# Fitting a nanobody to a polyketide cyclase

This site on a polyketide cyclase from Flavobacteriales poses a mixed chemical problem. Its helices set charged glutamates beside tyrosine rings and aliphatic side chains, while its loops offer asparagines and exposed backbone. A binder must cover the nonpolar surface without stranding polar groups away from water.

Target sequence: MTGCKSDTAEYDKMVEFGQKYTDAWNSKVPEKMASFYAENGTLTVNNGNPSIGRKQLAETAQSYMEAFPDLELTMDSLTKKNGKYRYYWTFKGTNSGPNGTGNKVEFSGFEEWTMNDQGLVQESIGTYDAEEYERQLIGN

Starting nanobody: QLQLVESGGGLVQAGGSMRLSCAASGTGPILAMGWHRQAPGKQRELVAKISTLGTQYDDSVKGRFTISRDNTKNTVYLQMNSLKVEDTAVYYCAASLIANPRKYYWGQGTQVTVSS

In silico complex, binder last:
């Protein structure tokens, strides 16, 4: 299929992609999450060190899944801005994994996606309120 | 897992200044970074810590030491001014990750010796 038939159809397709991405996180299978990215795709969160490629992406996902065995991710919305998609999410979980605090967190943020020609994430730039997360995590 | 590489340290005369640096590499977002020190025959103690919630200093260094962090390089600094002989210790960089905040990663330590 060549050319764009409708912006609404492409948007609806990306909403479905976002929900499947959310389901992948909730599956607790790190490689399932990583498969939504290009082979060389990247994820950078709060200007930290990027996860580059599916192996590192899976390792990053695994670290959260181990830290929060009961994590529940919810897709709140998807928007399109400047040729990119913003995937808004809410994360809930208990930091009950190894070396955790035992405290519950519930916080929201987004990933800004640049997609490739195969419909996979080439670059994801994640943002959330790190101060609020730390306050909940530590319990202050 | 994190690896921490410290730089700085050495011999300085009392009243002098010294700056320590520590670069973190590895996977996972960092929650906090800081400096601890261990004087001969004493337990390792917190000197300064920085996170998104702010800074924390041991009372013995307040007003003399300043911790800062360059988030784009995951590097933490300790500027030590008005050094005293009592500041003599091995200084260790420490960091924790968001995912397992009670697991501390440590550098190898750097000697700071303040002579009278």
């Amino acid at each position: 299929m060549t050319g764009c038939k409708s912006d609404t159809a492409e948007y609806d397709k990306m909403v479905e992609f976002g929900q499947k991405y959310t389901d992948a996180w909730n599956s607790k299978v790190p490689e399932k999450m990583a498969s939504f990215y290009a082979e060389n795709g990247t994820l950078t969160v709060n200007n930290g060190n990027p996860s580059i490629g599916r192996k590192q992406l899976a390792e990053t996902a695994q670290s959260y899944m181990e830290a929060f065995p009961d994590l529940e991710l919810t897709m709140d919305s998807l928007t399109k801005k400047n040729g990119k998609y913003r995937y808004y999410w809410t994360f809930k979980g208990t930091n009950s994994g190894p070396n955790g605090t035992g405290n519950k967190v519930e916080f929201s943020g987004f990933e800004e996606w640049t997609m490739n020609d195969q419909g996979l994430v080439q670059e994801s730039i994640g943002t959330y309120d790190a101060e609020e997360y730390e306050r909940q995590l530590i319990g202050n | 897992q994190l690896q921490l590489v410290e730089s700085g340290g050495g011999l300085v005369q009392a009243g002098g200044s010294m700056r320590l640096s520590c670069a973190a590499s590895g996977t996972g977002p960092i929650l906090a970074m800081g400096w601890h020190r261990q004087a001969p025959g004493k337990q390792r103690e917190l000197v300064a810590k920085i996170s998104t919630l702010g800074t924390q200093y041991d009372d013995s260094v307040k007003g003399r030491f300043t911790i800062s962090r360059d988030n784009t390089k995951n590097t933490v600094y300790l500027q030590m001014n008005s050094l005293k002989v009592e500041d003599t210790a091995v200084y260790y960089c420490a960091a924790s990750l968001i995912a397992n905040p009670r697991k501390y990663y440590w550098g190898q330590g750097t000697q700071v010796t303040v002579s009278s």

All structures and binding effects here are computed, and none has been measured. Residues are numbered sequentially along each chain, without an antibody scheme. Mutations are always in the binder, and each variant is compared with the parent, the best design so far.

## Leu31→Phe

Q: What's the predicted binding outcome of Leu31→Phe?

A: A reduction. In CDR1, the leucine rests against target Glu134 and Leu137. The variant yields no reliable model of the complex, so crowding by the ring is only a guess. Leucine stays.

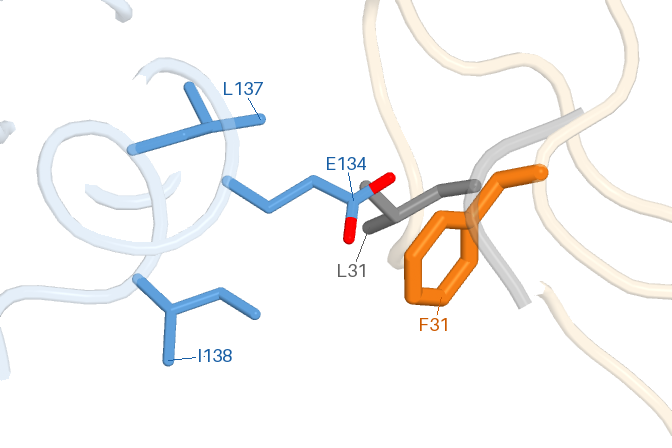
Leu31→Phe, with the old side chain in gray, the new one in orange, and target Glu134, Leu137 and Ile138 in blue. These views use one predicted model apiece and draw its polar contacts as dashes; some don't hold up in repeat predictions, and the text doesn't count them.

## Ser51→Leu

Q: What happens to binding if we go with Ser51→Leu?

A: It is predicted to weaken. This CDR2 serine hydrogen-bonds to target Glu134, which a leucine side chain cannot do. That may explain the loss, though the variant cannot be placed with confidence. Serine stays.

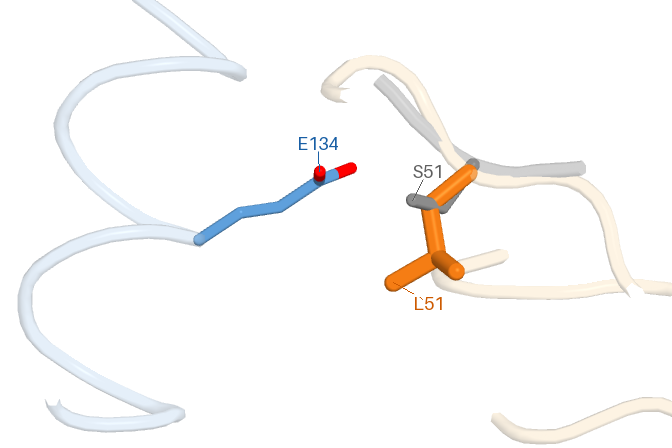
Ser51→Leu beside target Glu134.

## Leu53→Gly

Q: Would the binder bind better or worse after Leu53→Gly?

A: Worse, by prediction. The CDR2 leucine lies against target Glu134 and Arg135. Glycine removes that side chain and loosens the backbone, either of which could matter, but the variant's position on the target is uncertain. The parent stands.

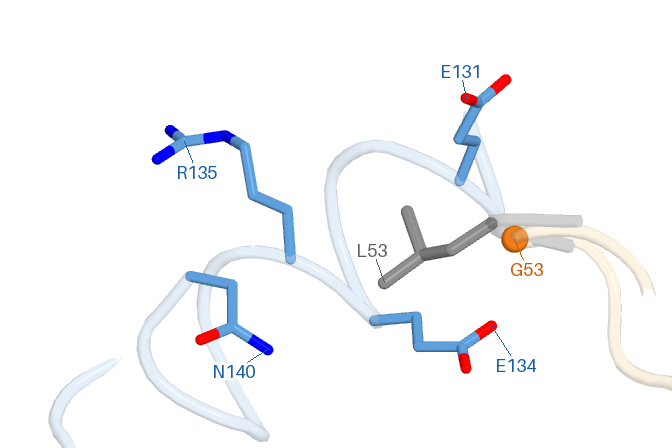
Leu53→Gly with target Glu131, Glu134 and Arg135.

## Thr52→Ser and Ile98→Phe

Q: What's the binding outcome of Thr52→Ser together with Ile98→Phe?

A: A predicted improvement. In CDR2, Ser52 still touches target Ala130 and Glu131 and bonds through its backbone to Glu134, but gives up threonine's side-chain hydrogen bonds. In CDR3, Phe98 keeps isoleucine's packing and backbone bond with target Tyr133 and also reaches Tyr64 and Tyr128. The added aromatic contact may help, but neither mutation is tested alone. Both carry forward.

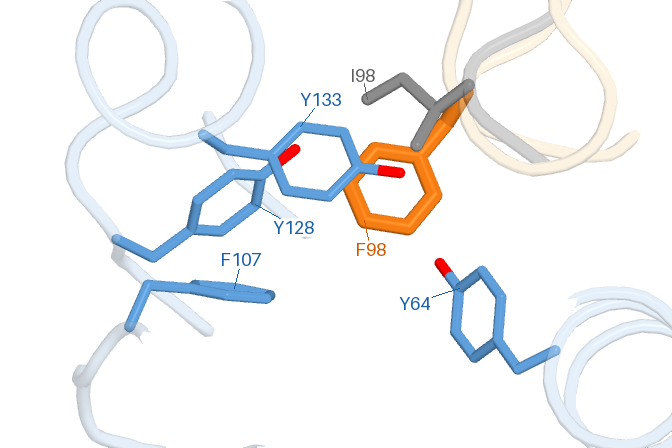
Ile98→Phe among target Tyr64, Phe107, Tyr128 and Tyr133.

## Pro29→Phe

Q: What happens to binding with Pro29→Phe?

A: Nothing really; predicted binding is roughly unchanged. The CDR1 proline touches target Tyr64, and phenylalanine extends that contact to Val45 and Thr60. Covering more surface brings no clear benefit here, so the parent stands.

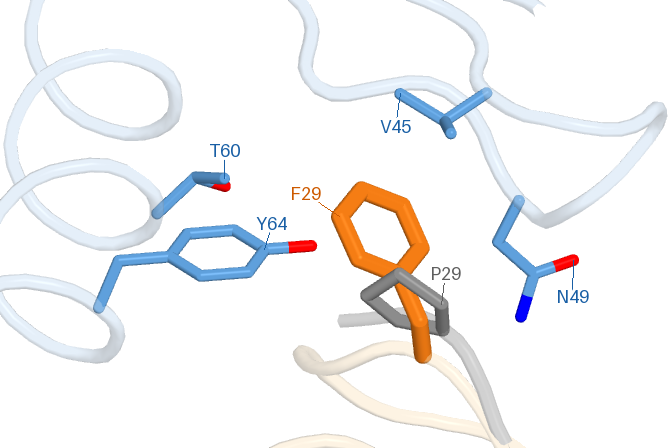
Pro29→Phe with target Val45, Thr60 and Tyr64.

## Ala99→Val

Q: Would the binder bind better or worse after Ala99→Val?

A: Better, as modelled. This CDR3 alanine makes a backbone hydrogen bond to target Asn95. Valine keeps it and also nestles against target Ser63, Tyr64 and Ala67, probably filling spare room along that helix with its two extra methyl groups. Val99 joins the parent.

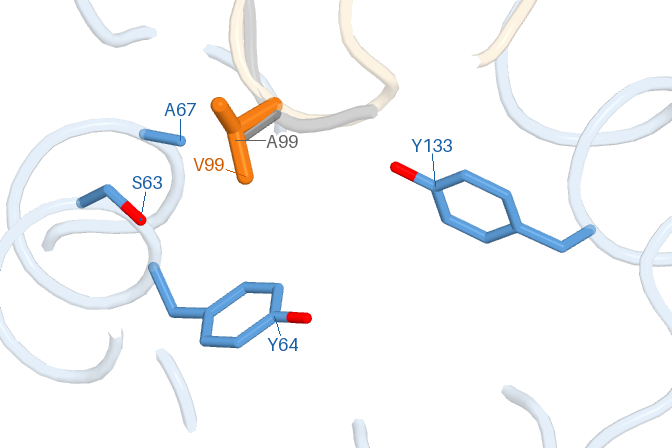
Ala99→Val with target Ser63, Tyr64 and Ala67.

## Pro29→Asp

Q: What's the binding outcome of Pro29→Asp?

A: A computed improvement. Proline's contacts, now with target Val45 and Tyr64, give way to a hydrogen bond with target Tyr128, whose hydroxyl plausibly suits a carboxylate. Binder Leu53 gains a backbone bond to target Glu134. Binder Phe98 picks up target Glu134 and Leu137 while losing its Tyr128 contact and backbone bond to Tyr133, so the benefit may not be wholly local. Asp29 carries forward.

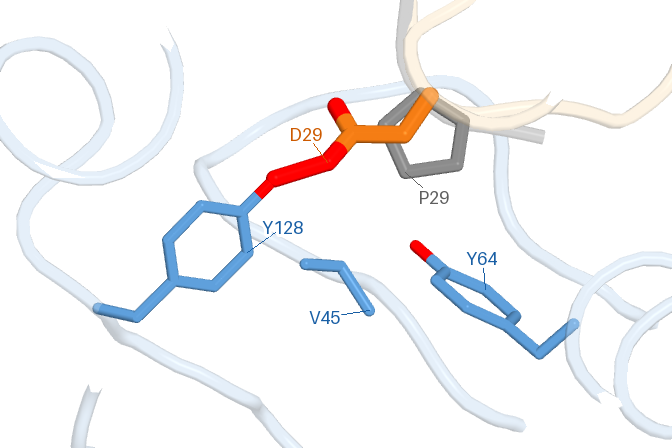
Pro29→Asp with target Val45, Tyr64 and Tyr128.

## Val99→Phe

Q: What happens to binding if we go with Val99→Phe?

A: It is predicted to get much weaker. Phenylalanine retains the contacts with target Ser63, Ala67 and Asn95 but loses Tyr64. Hydrogen bonds from binder Asp29 to target Tyr128 and binder Ala24 to target Asn49 also disappear. Although binder Leu31 and Phe98 regain earlier contacts, the ring seems too bulky to let the nanobody seat as before. Valine stays.

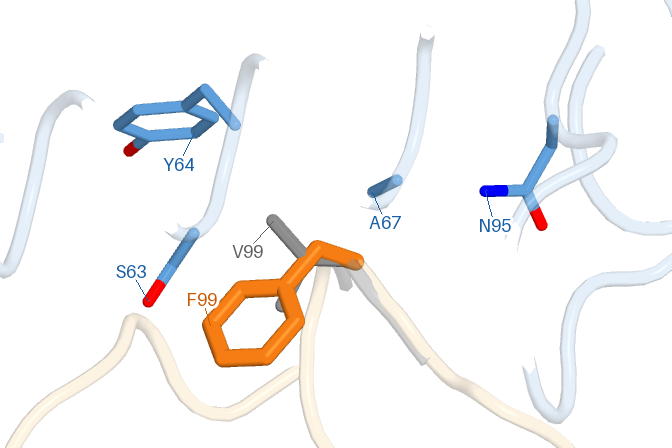
Val99→Phe with target Ser63, Tyr64, Ala67 and Asn95.

## Asp29→Tyr

Q: Would binding be better or worse after Asp29→Tyr?

A: Worse, according to the prediction. Tyrosine hydrogen-bonds to target Asn46 and leans on both Asn46 and Tyr128. These contacts apparently do not make up for aspartate's bond to target Tyr128, and aspartate stays.

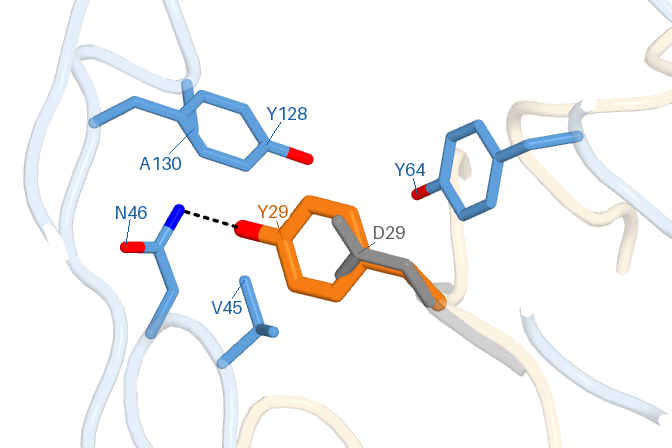
Asp29→Tyr with target Asn46, Tyr64 and Tyr128.

## Ser51→Tyr

Q: What's the binding outcome of Ser51→Tyr?

A: A large predicted reduction. Serine bonds to target Glu134, whereas tyrosine only grazes it. Binder Ser52 also comes away from target Ala130 and Glu131, and binder Leu53 loses its backbone bond to target Glu134. Tyrosine has a hydroxyl too, but its ring probably misplaces that group and pushes CDR2 away. Serine stays.

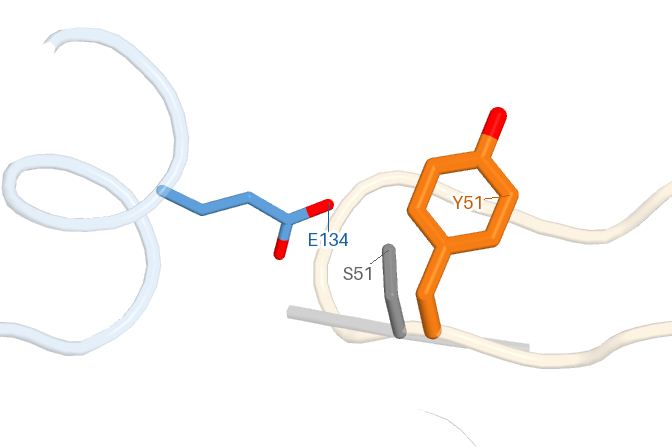
Ser51→Tyr beside target Glu134.

## Arg102→Leu

Q: What happens to binding with Arg102→Leu?

A: It is expected to stay about the same. At this CDR3 position, leucine loses arginine's hydrogen bond to the backbone of target Gly100. It keeps the packing against target Asn99 and Gly100 and the backbone-to-backbone bond with Asn99, suggesting that these matter more than the charge. The parent keeps arginine.

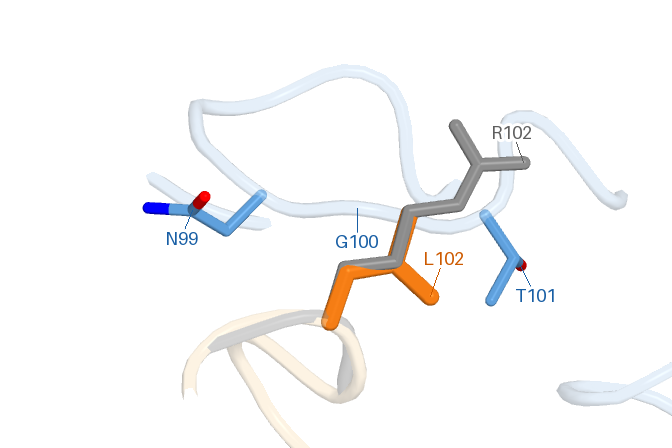
Arg102→Leu with target Asn99, Gly100 and Thr101.

## Asp29→Asn

Q: Would the binder bind better or worse after Asp29→Asn?

A: Worse, as computed. Asparagine touches target Val45 instead of bonding to Tyr128, and binder Leu53 loses its backbone bond to target Glu134. Since the amide is nearly the same size as aspartate's carboxylate, the charged, stronger hydrogen-bond acceptor seems to be what counts. Aspartate stays.

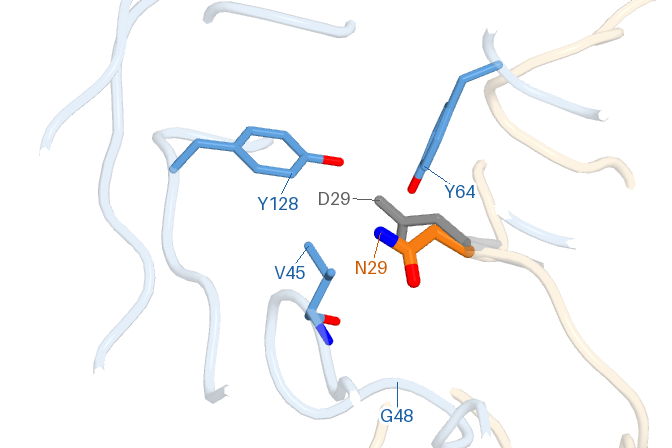
Asp29→Asn with target Val45, Tyr64 and Tyr128.

## Leu53→Phe

Q: What's the binding outcome of Leu53→Phe?

A: A modelled reduction. Phenylalanine keeps leucine's packing with target Glu131 and Glu134 and adds Arg135, but loses the backbone bond to Glu134. The ring may shift the loop unfavorably, even though binder Ser52 gains a bond to that glutamate. Leucine stays.

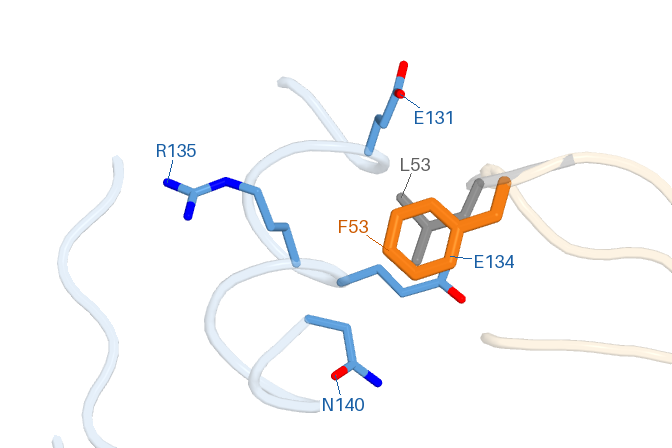
Leu53→Phe with target Glu131, Glu134 and Arg135.

## Leu53→Gln

Q: What happens to binding if we go with Leu53→Gln?

A: No real change is predicted. Glutamine still lies against target Glu134, but lacks leucine's backbone bond to it and the contact with target Glu131. The contacts do not explain why these losses cost so little. The parent stands.

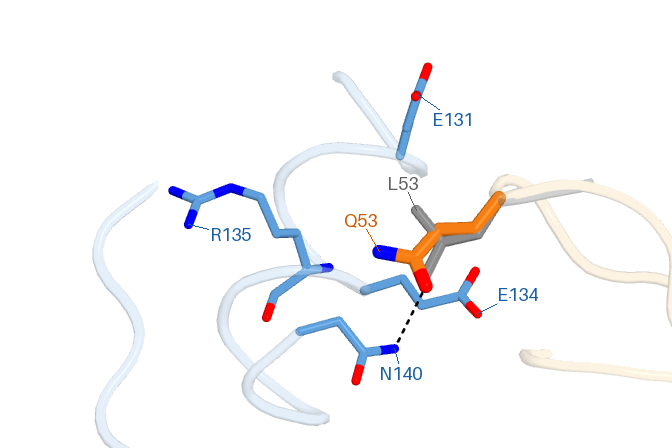
Leu53→Gln with target Glu131, Glu134 and Arg135.

## Lys103→Asp

Q: Would binding be better or worse after Lys103→Asp?

A: The prediction is worse. The CDR3 lysine touches target Asn99, and aspartate keeps that contact and adds a hydrogen bond. Elsewhere, binder Leu53 parts from target Glu131. These changes offer no clear explanation, though the acidic target may disfavor the charge reversal. Lysine stays.

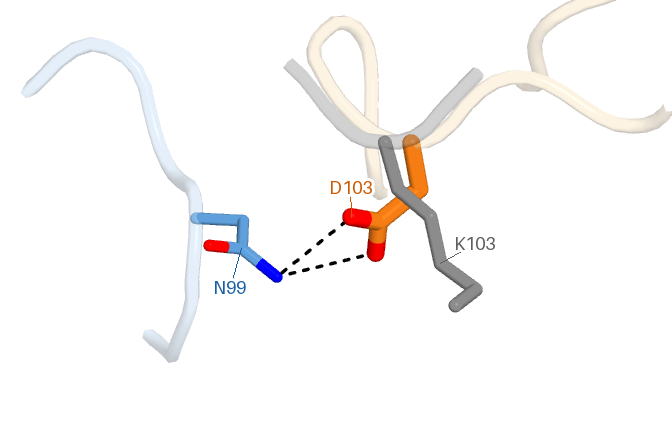
Lys103→Asp beside target Asn99.

## Ser52→Asn and Val99→Trp

Q: What's the binding outcome of Ser52→Asn together with Val99→Trp?

A: A predicted reduction. Binder Asn52 keeps serine's contacts and adds a bond to target Glu134, while binder Trp99 meets the same residues as valine. Binder Leu31 and Phe98 gain packing, but the bonds from binder Asp29 to target Tyr128 and binder Leu53 to target Glu134 are lost. Tryptophan's bulk is a plausible cause, given Val99→Phe, but the two mutations cannot be separated. Neither is kept.

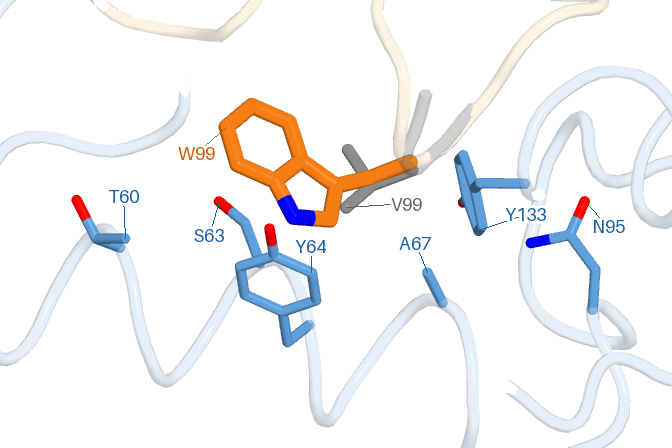
Val99→Trp with target Ser63, Tyr64, Ala67 and Asn95.

## What this target wants

The best design combines Pro29→Asp, Thr52→Ser, Ile98→Phe and Ala99→Val. It is predicted to bind far better than the start, with a confidently modelled interface.

Final sequence: QLQLVESGGGLVQAGGSMRLSCAASGTGDILAMGWHRQAPGKQRELVAKISSLGTQYDDSVKGRFTISRDNTKNTVYLQMNSLKVEDTAVYYCAASLFVNPRKYYWGQGTQVTVSS

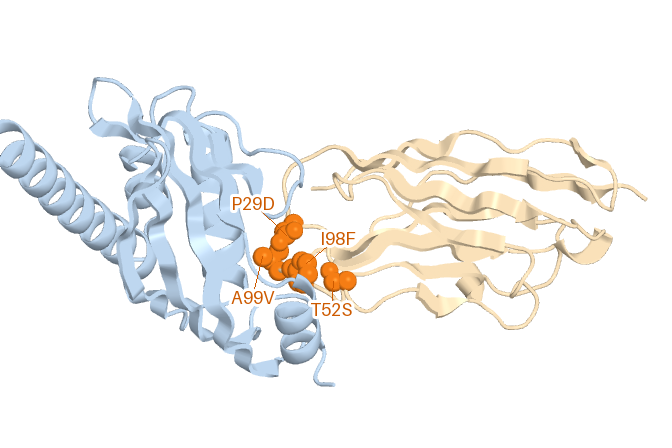
The final complex, with the target in pale blue, the binder in pale orange and side chains that differ from the start as orange spheres.

In CDR1, the predictions favor a carboxylate at binder position 29 to accept a hydrogen bond from target Tyr128, and leucine over phenylalanine at 31. In CDR2, they favor compact residues around target Glu134: a small hydroxyl at binder position 51 and a medium-sized side chain, leucine or glutamine, at 53. Binder Ser52 fits between them, though it is supported only jointly with Phe98.

In CDR3, the favored design lays Phe98 against target Tyr133, Glu134 and Leu137, and the small, branched binder Val99 against target Ser63, Tyr64 and Ala67. Binder position 102 bonds through its backbone and tolerates leucine, while 103 prefers lysine to aspartate.

The predictions argue against large rings at binder positions 51, 53 and 99, leucine at 51 and glycine at 53. Extra local contact is a poor guide on its own, especially when hydrogen bonds are lost elsewhere in the interface.